The target is an HNH endonuclease family protein from Actinomycetes, and the sequence shown may be one domain of it. HNH proteins are best known as nucleases, enzymes that cut DNA or RNA.

Target sequence: MDSDGNPIDVGRTTRLIPRKLRRALAARDCGCAFPGCGRPAAWTEGHHIIHWSNGGPTNLSNLVLLCRFHHTTIHRGDWTVHISKDDGHPWFTPPAWIDPQRKPLPAHNRRNQLPFAA

Which part of it does the binder face? The site centers on a loop, Thr14 to Pro18, that runs into a helix carrying Arg19, Lys20, Arg22 and Arg23. Ala42 in another loop, Glu45 on a strand and Arg68 on a further helix complete it. The surface is therefore rich in positive charge, with a greasy patch at Leu16, Ile17 and Pro18 and one acidic residue, Glu45.

What sits against it? A minibinder of 74 residues, which uses its second and third helices and the loop before the second. Structures and outcomes alike are computed, not measured: a structure prediction model scores each interface, and the effect on binding is read from that score.

Starting binder sequence: NHFSMKEIANRLRKYVKLFFPKAIKGEYSEQTVFDEAMDMVEADGVTYSDKEEEELMKVHVAEYDKLMEEYRNQ

## Trial 1: p.Tyr64Pro

The first swap is p.Tyr64Pro, on the binder's third helix. Tyr64 has no steady contact with the target. Does the swap bring a gain, a loss or no change in predicted binding?

Result: Loss, by a plain margin in the prediction, so the starting design remains the best design so far. Pro64 touches nothing on the target either, but contacts elsewhere move. Binder Asp35 loses its salt bridge and backbone hydrogen bond to target Arg19, and binder Glu53 no longer packs against Pro18. Proline fits poorly inside a helix, so a disturbed third helix is a likely cause.

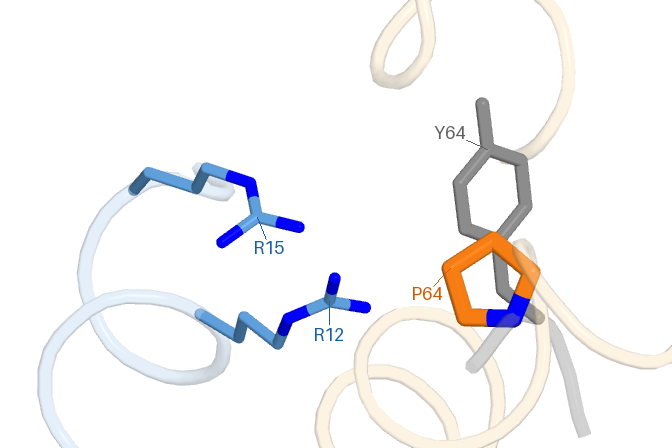
Close-up of p.Tyr64Pro near target Arg12 and Arg15, with the old side chain in gray, the new one in orange and the target's residues in blue. Here and below, any dashes link polar atoms that lie close in one sampled model; some don't hold up in repeat predictions, and the text doesn't count them.

## Trial 2: p.Phe34Tyr

On the second helix, Phe34 lies against target Leu16 and Arg19. The swap p.Phe34Tyr keeps the aromatic ring and adds a hydroxyl group. How would you rate it as a modification to the binder's binding?

Result: Beneficial, most likely; the prediction improves plainly, and the swap is carried forward. Tyr34 still packs against Leu16 and Arg19, while binder Ser29 gains a hydrogen bond to target Glu45. The hydroxyl has no recorded partner on the target, so the contacts only partly explain the gain. A ring with a polar edge may simply suit this mixed greasy and charged spot.

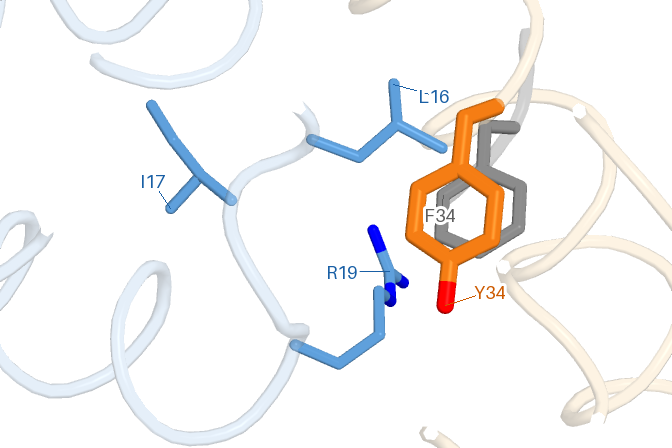
Close-up of p.Phe34Tyr with target Leu16, Ile17 and Arg19.

## Trial 3: p.Met57Arg

Met57, on the third helix, packs against target Leu16 and Pro18. The swap p.Met57Arg puts a long, positively charged side chain there. Is it harmful or helpful?

Result: Neither, apparently; predicted binding stays about the same, and the best design so far keeps Met57. Arg57 still packs against Leu16 and Pro18, though binder Gly26 loses its backbone hydrogen bond to target Arg68. The carbon chain of arginine can probably cover the greasy patch much as methionine does.

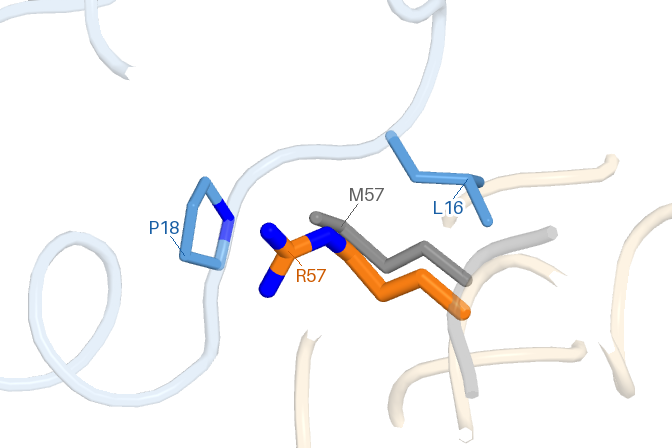
Close-up of p.Met57Arg with target Leu16 and Pro18.

## Trial 4: p.Glu53Phe

Glu53, also on the third helix, packs against target Pro18 and Arg19, and its side chain hydrogen-bonds to the backbone of Arg19. The swap p.Glu53Phe replaces an acid with a large greasy ring. Which direction does binding move?

Result: Downward, and by a large margin in the prediction; Glu53 stays. The model no longer settles on a trustworthy placement for the binder, so no new contacts can be read. Phenylalanine's side chain has neither the charge nor the hydrogen-bonding ability of glutamate, which likely matters beside Arg19.

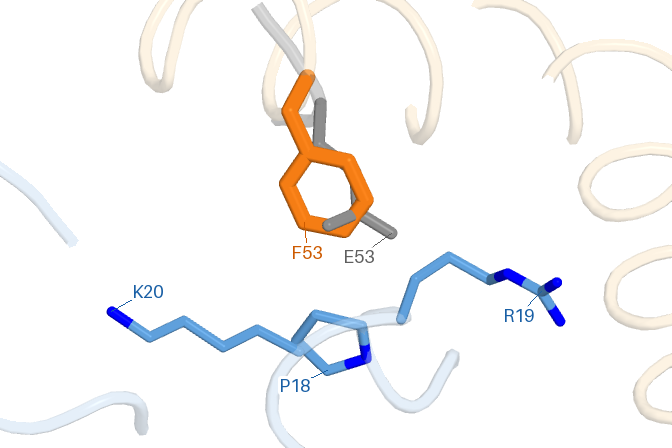
Close-up of p.Glu53Phe, with the variant laid onto the earlier design's pose, and target Pro18, Arg19 and Lys20.

## Trial 5: p.Gln31Thr

Gln31 sits near the start of the second helix. It packs against target Leu16 and Ile17, and its side chain hydrogen-bonds to the backbone of Ile17. The swap p.Gln31Thr keeps a polar group on a much shorter side chain. Is it something I'd regret ordering, binding-wise?

Result: Probably; predicted binding gets far worse, and Gln31 is retained. The binder settles in a different position, where Thr31 packs against Arg22 and its contacts with Leu16 and Ile17 are gone. The hydrogen bonds from Ser29 to Glu45 and from the backbone of Gly26 to Arg68 disappear too. Threonine is probably too short to do glutamine's job.

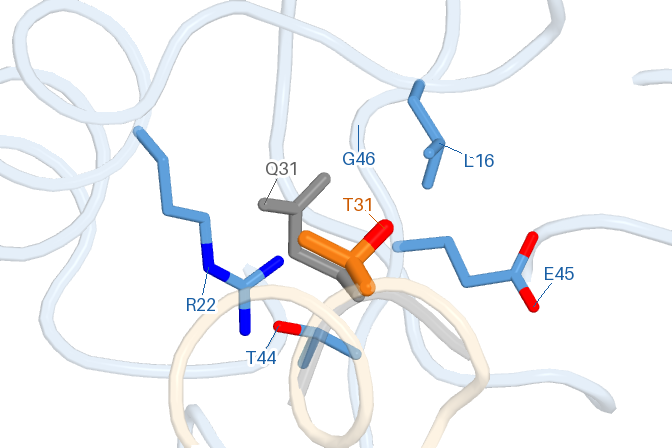
Close-up of p.Gln31Thr, with the old binder laid onto the new pose, and target Leu16, Arg22, Thr44, Glu45 and Gly46.

## Trial 6: p.Glu36Lys

Glu36, on the second helix, makes no steady contact with the target. The swap p.Glu36Lys reverses its charge. Gain, loss or no change?

Result: Gain, a plain one in the prediction, and Lys36 joins Tyr34 in the best design so far. The lysine side chain forms a hydrogen bond to the backbone of target Ala42, though binder Val61 stops packing against Leu16. The new bond is a likely reason for the improvement, since lysine is long and can donate a hydrogen bond.

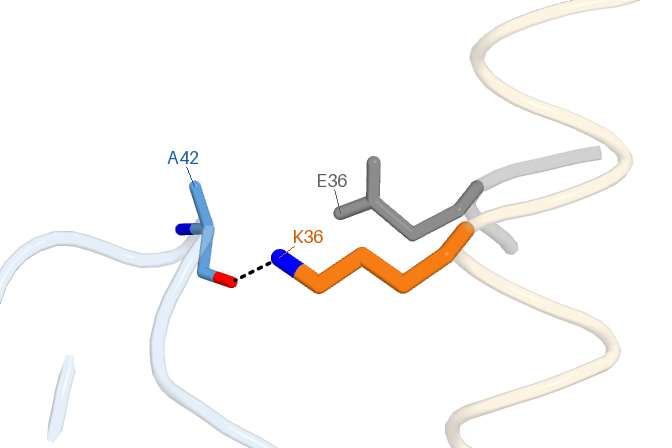
Close-up of p.Glu36Lys with target Ala42.

## Trial 7: p.Asp35Trp

Asp35, on the second helix, forms salt bridges with target Arg19 and Arg22, and its backbone hydrogen-bonds to Arg19. The swap p.Asp35Trp trades a small acid for the bulkiest natural side chain. How does it rate?

Result: Harmful, most likely, with a large predicted drop; Asp35 stays. Trp35 is hardly idle: it packs against Ile17, Arg22, Glu45 and Leu65 and hydrogen-bonds to the backbone of Ile17. But both salt bridges vanish, as do the hydrogen bonds from binder Ser29 and Thr32 to Glu45. The extra packing probably cannot repay the lost charge pairing.

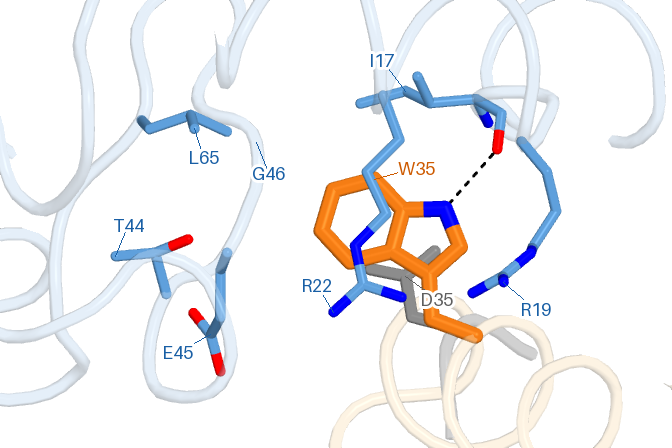
Close-up of p.Asp35Trp with target Ile17, Arg19, Arg22, Thr44, Glu45, Gly46 and Leu65.

## Trial 8: p.His60Met

His60, on the third helix, packs against target Leu16. The swap p.His60Met offers a flexible, greasy side chain instead. Would that help or harm?

Result: Neither, apparently; the prediction is about level with the best design so far, which keeps His60. Met60 makes only marginal contact with Leu16, and binder Tyr34 no longer packs against Arg19. Why these losses cost so little is not clear from the contacts.

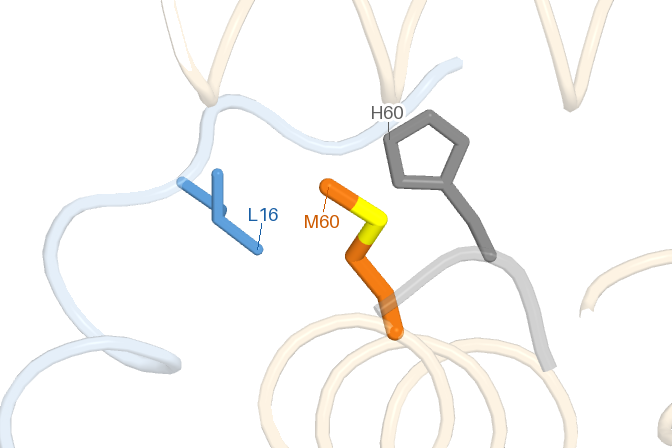
Close-up of p.His60Met with target Leu16.

## Trial 9: p.Tyr34His

Position 34 returns, now holding the tyrosine from trial 2, which packs against target Leu16 and Arg19. The swap is p.Tyr34His. Which way does binding move?

Result: Downward, by a plain margin in the prediction, so Tyr34 stays. His34 keeps Leu16 but loses Arg19. Binder Gln31 also stops packing against Leu16, and Lys36 loses its hydrogen bond to the Ala42 backbone, although Val61 regains Leu16. Histidine's smaller ring likely covers less of the surface than tyrosine's.

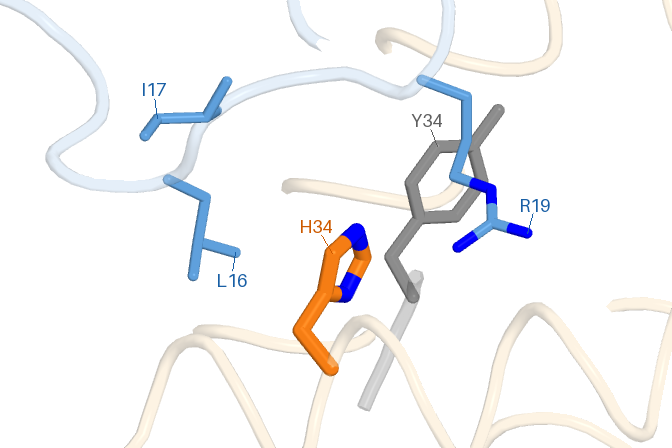
Close-up of p.Tyr34His with target Leu16, Ile17 and Arg19.

## Trial 10: p.Glu30Lys

Glu30, at the start of the second helix, forms a salt bridge with target Arg15. The swap p.Glu30Lys sets a positive charge near that arginine. Would I regret ordering it, binding-wise?

Result: No, it improves predicted binding plainly, and Lys30 is carried forward with Tyr34 and Lys36. The salt bridge is gone, and Lys30 only grazes Leu16. Nothing in the contacts accounts for the gain, and simple charge matching would point the other way. The safest reading is that the bridge to Arg15 is dispensable.

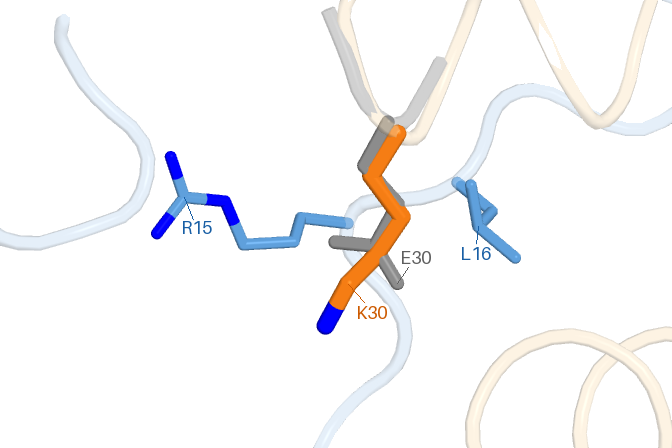
Close-up of p.Glu30Lys with target Arg15 and Leu16.

## Trial 11: p.Glu54Lys

Glu54, on the third helix, has no steady contact with the target. The swap p.Glu54Lys reverses its charge. Gain, loss or no change?

Result: No change to speak of in the prediction, and the best design so far keeps Glu54. Lys54 finds no steady partner on the target either. A side chain that faces no target residue probably has little say in binding, whatever its charge.

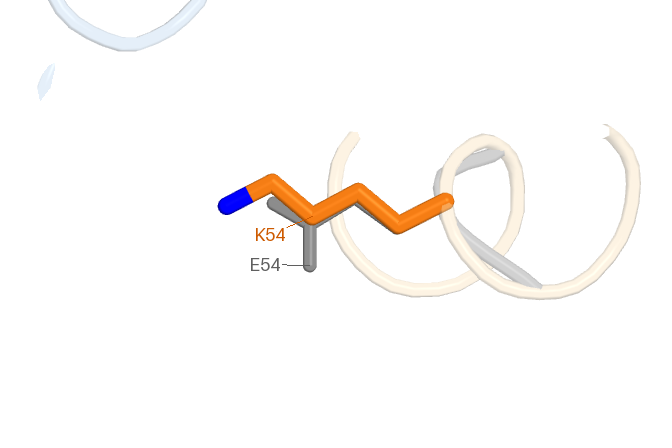
Close-up of p.Glu54Lys, with the old binder laid onto the new pose and no target residue close enough to be drawn.

## Trial 12: p.Gln31Val

Gln31 now packs against target Leu16, Ile17 and Glu45, and its side chain still hydrogen-bonds to the backbone of Ile17. The swap p.Gln31Val puts a compact, greasy side chain there. How does it rate for the binder's binding?

Result: Harmful, most likely, and the predicted loss is large; Gln31 stays. The binder shifts on the target. Val31 still packs against Leu16 and Glu45, and binder Met57 picks up Ile17, but the hydrogen bonds from position 31 to Ile17 and from Lys36 to Ala42 are lost. Valine's side chain cannot hydrogen-bond at all, a likely part of the cost.

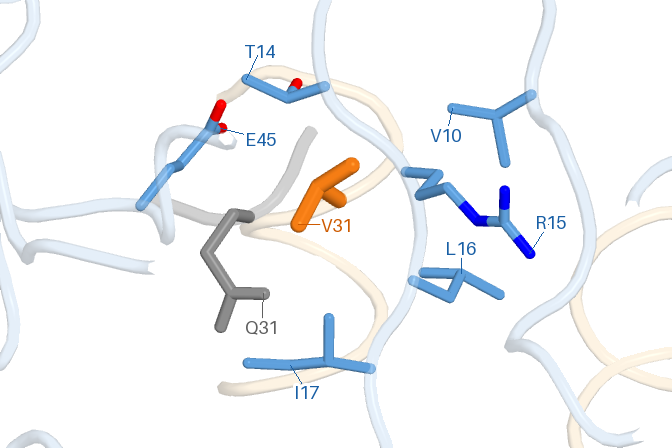
Close-up of p.Gln31Val with target Val10, Thr14, Arg15, Leu16, Ile17 and Glu45.

## Trial 13: p.Glu42Leu

Glu42, on the second helix, forms salt bridges with target Arg19 and Arg23. The swap p.Glu42Leu removes the charge at similar size. Harmful or helpful?

Result: Harmful, apparently, with a large drop in the prediction, so Glu42 remains. Leu42 has no steady contact with the target, and the backbone hydrogen bond from binder Asp35 to Arg19 goes as well. An uncharged side chain leaves two arginines without their acidic partner, which likely explains much of the loss.

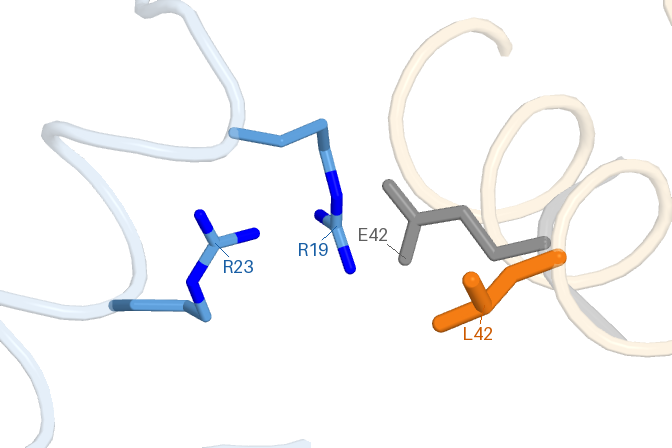
Close-up of p.Glu42Leu with target Arg19 and Arg23.

## Trial 14: p.Asp35Asn

Asp35 now has a salt bridge with target Arg22 and a backbone hydrogen bond to Arg19. The swap p.Asp35Asn nearly preserves the shape but removes the charge. Where does binding go?

Result: Downward, plainly though not drastically in the prediction, and Asp35 stays. Asn35 keeps the backbone hydrogen bond to Arg19 and packs against Arg22, but the salt bridge is lost. With size almost unchanged, the missing negative charge is the likely reason.

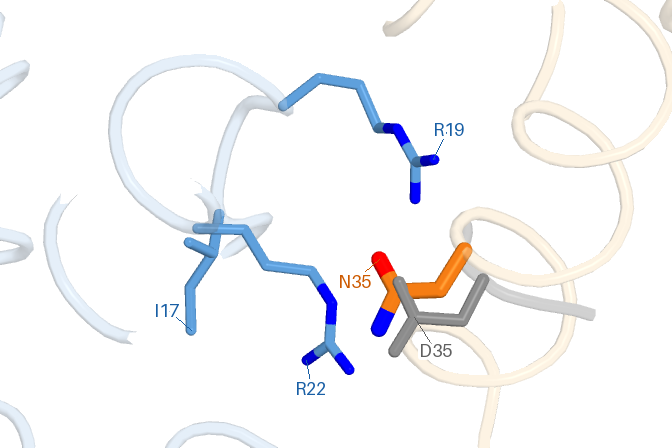
Close-up of p.Asp35Asn with target Ile17, Arg19 and Arg22.

## Trial 15: p.Gln31Phe

Gln31 comes up again, with the same contacts as in trial 12: Leu16, Ile17 and Glu45, plus the hydrogen bond to the Ile17 backbone. The swap p.Gln31Phe brings in a large aromatic ring. Is this one to regret?

Result: Probably; predicted binding becomes far worse, and Gln31 is kept. The binder moves again. Phe31 packs against Arg19 and Arg22, and its backbone hydrogen-bonds to Glu45. Ser29 and Glu27 find new hydrogen bonds around Ala42 and Trp43, yet Ser29 and Thr32 lose theirs to Glu45, and Tyr34 leaves Leu16. A bulky ring that cannot replace glutamine's side-chain hydrogen bond is a poor fit here, it seems.

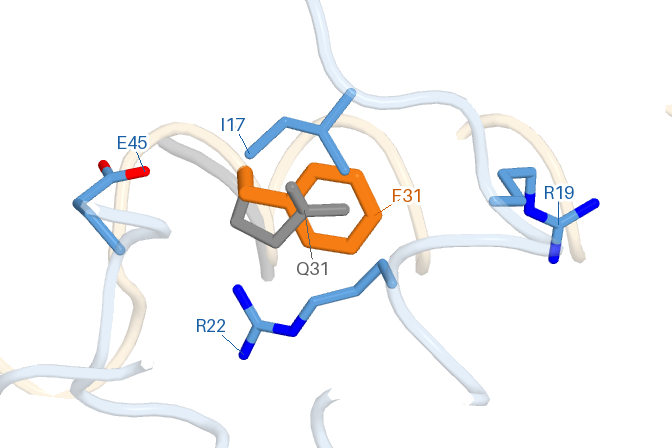
Close-up of p.Gln31Phe, with the old binder laid onto the new pose, and target Ile17, Arg19, Arg22 and Glu45.

## Trial 16: p.His60Pro

His60 still packs against target Leu16. The swap p.His60Pro places a proline within the third helix. Gain, loss or no change?

Result: Loss, and a large one in the prediction; His60 stays. Pro60 has no steady contact with the target, and binder Glu42 loses its salt bridge with Arg23, while Asp35 newly packs against Arg22. Methionine at this position nearly gives up Leu16 at little cost, so the missing contact alone is a weak explanation. Proline's poor fit in a helix is the likelier one.

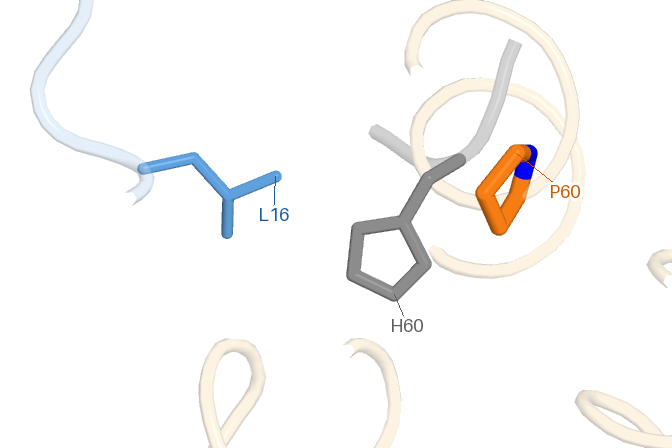
Close-up of p.His60Pro with target Leu16.

## The final design

Which design ends up best? It is the starting binder with three swaps, p.Phe34Tyr, p.Glu36Lys and p.Glu30Lys, and its predicted binding is far better than the start's.

Final binder sequence: NHFSMKEIANRLRKYVKLFFPKAIKGEYSKQTVYDKAMDMVEADGVTYSDKEEEELMKVHVAEYDKLMEEYRNQ

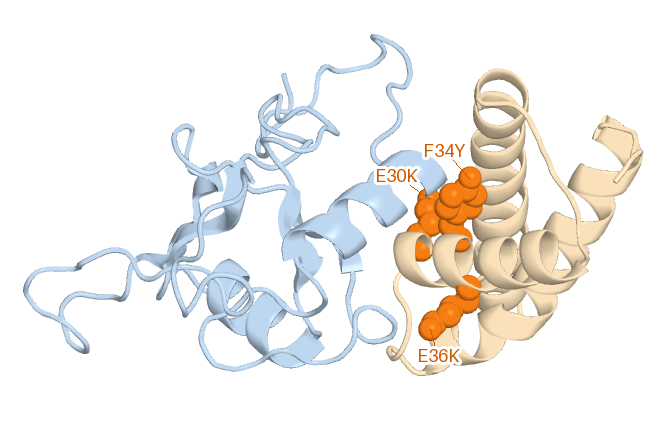
The whole final complex, with the target in pale blue, the binder in pale orange and the side chains that differ from the start as orange spheres.

## What this target wants from a binder

Which positions carry the interface? The predictions favor acids facing the target's arginines: Glu42 toward Arg19 and Arg23, and Asp35 toward Arg22. Asp39 and Asp50 make similar salt bridges with Arg19 and Lys20, but they are untested. Not every acid counts, since replacing Glu30, which pairs with Arg15, improves the prediction.

Where is hydrogen bonding needed? Position 31 favors glutamine, long and polar enough to reach the Ile17 backbone; threonine, valine and phenylalanine all fail badly there. Glu53 reaches the Arg19 backbone, and phenylalanine is a poor substitute. At position 36, lysine is favored for its bond to the Ala42 backbone.

What covers the greasy patch? Tyrosine is the best of the three side chains seen at position 34, ahead of phenylalanine and histidine. Position 57 accepts methionine or arginine, and position 60 accepts histidine or methionine.

What is best avoided? Proline in the third helix, at position 60 or 64, and bulky or greasy replacements for the polar residues that hold the loop and the arginines. Position 54, which faces no target residue, seems free to vary, at least between glutamate and lysine.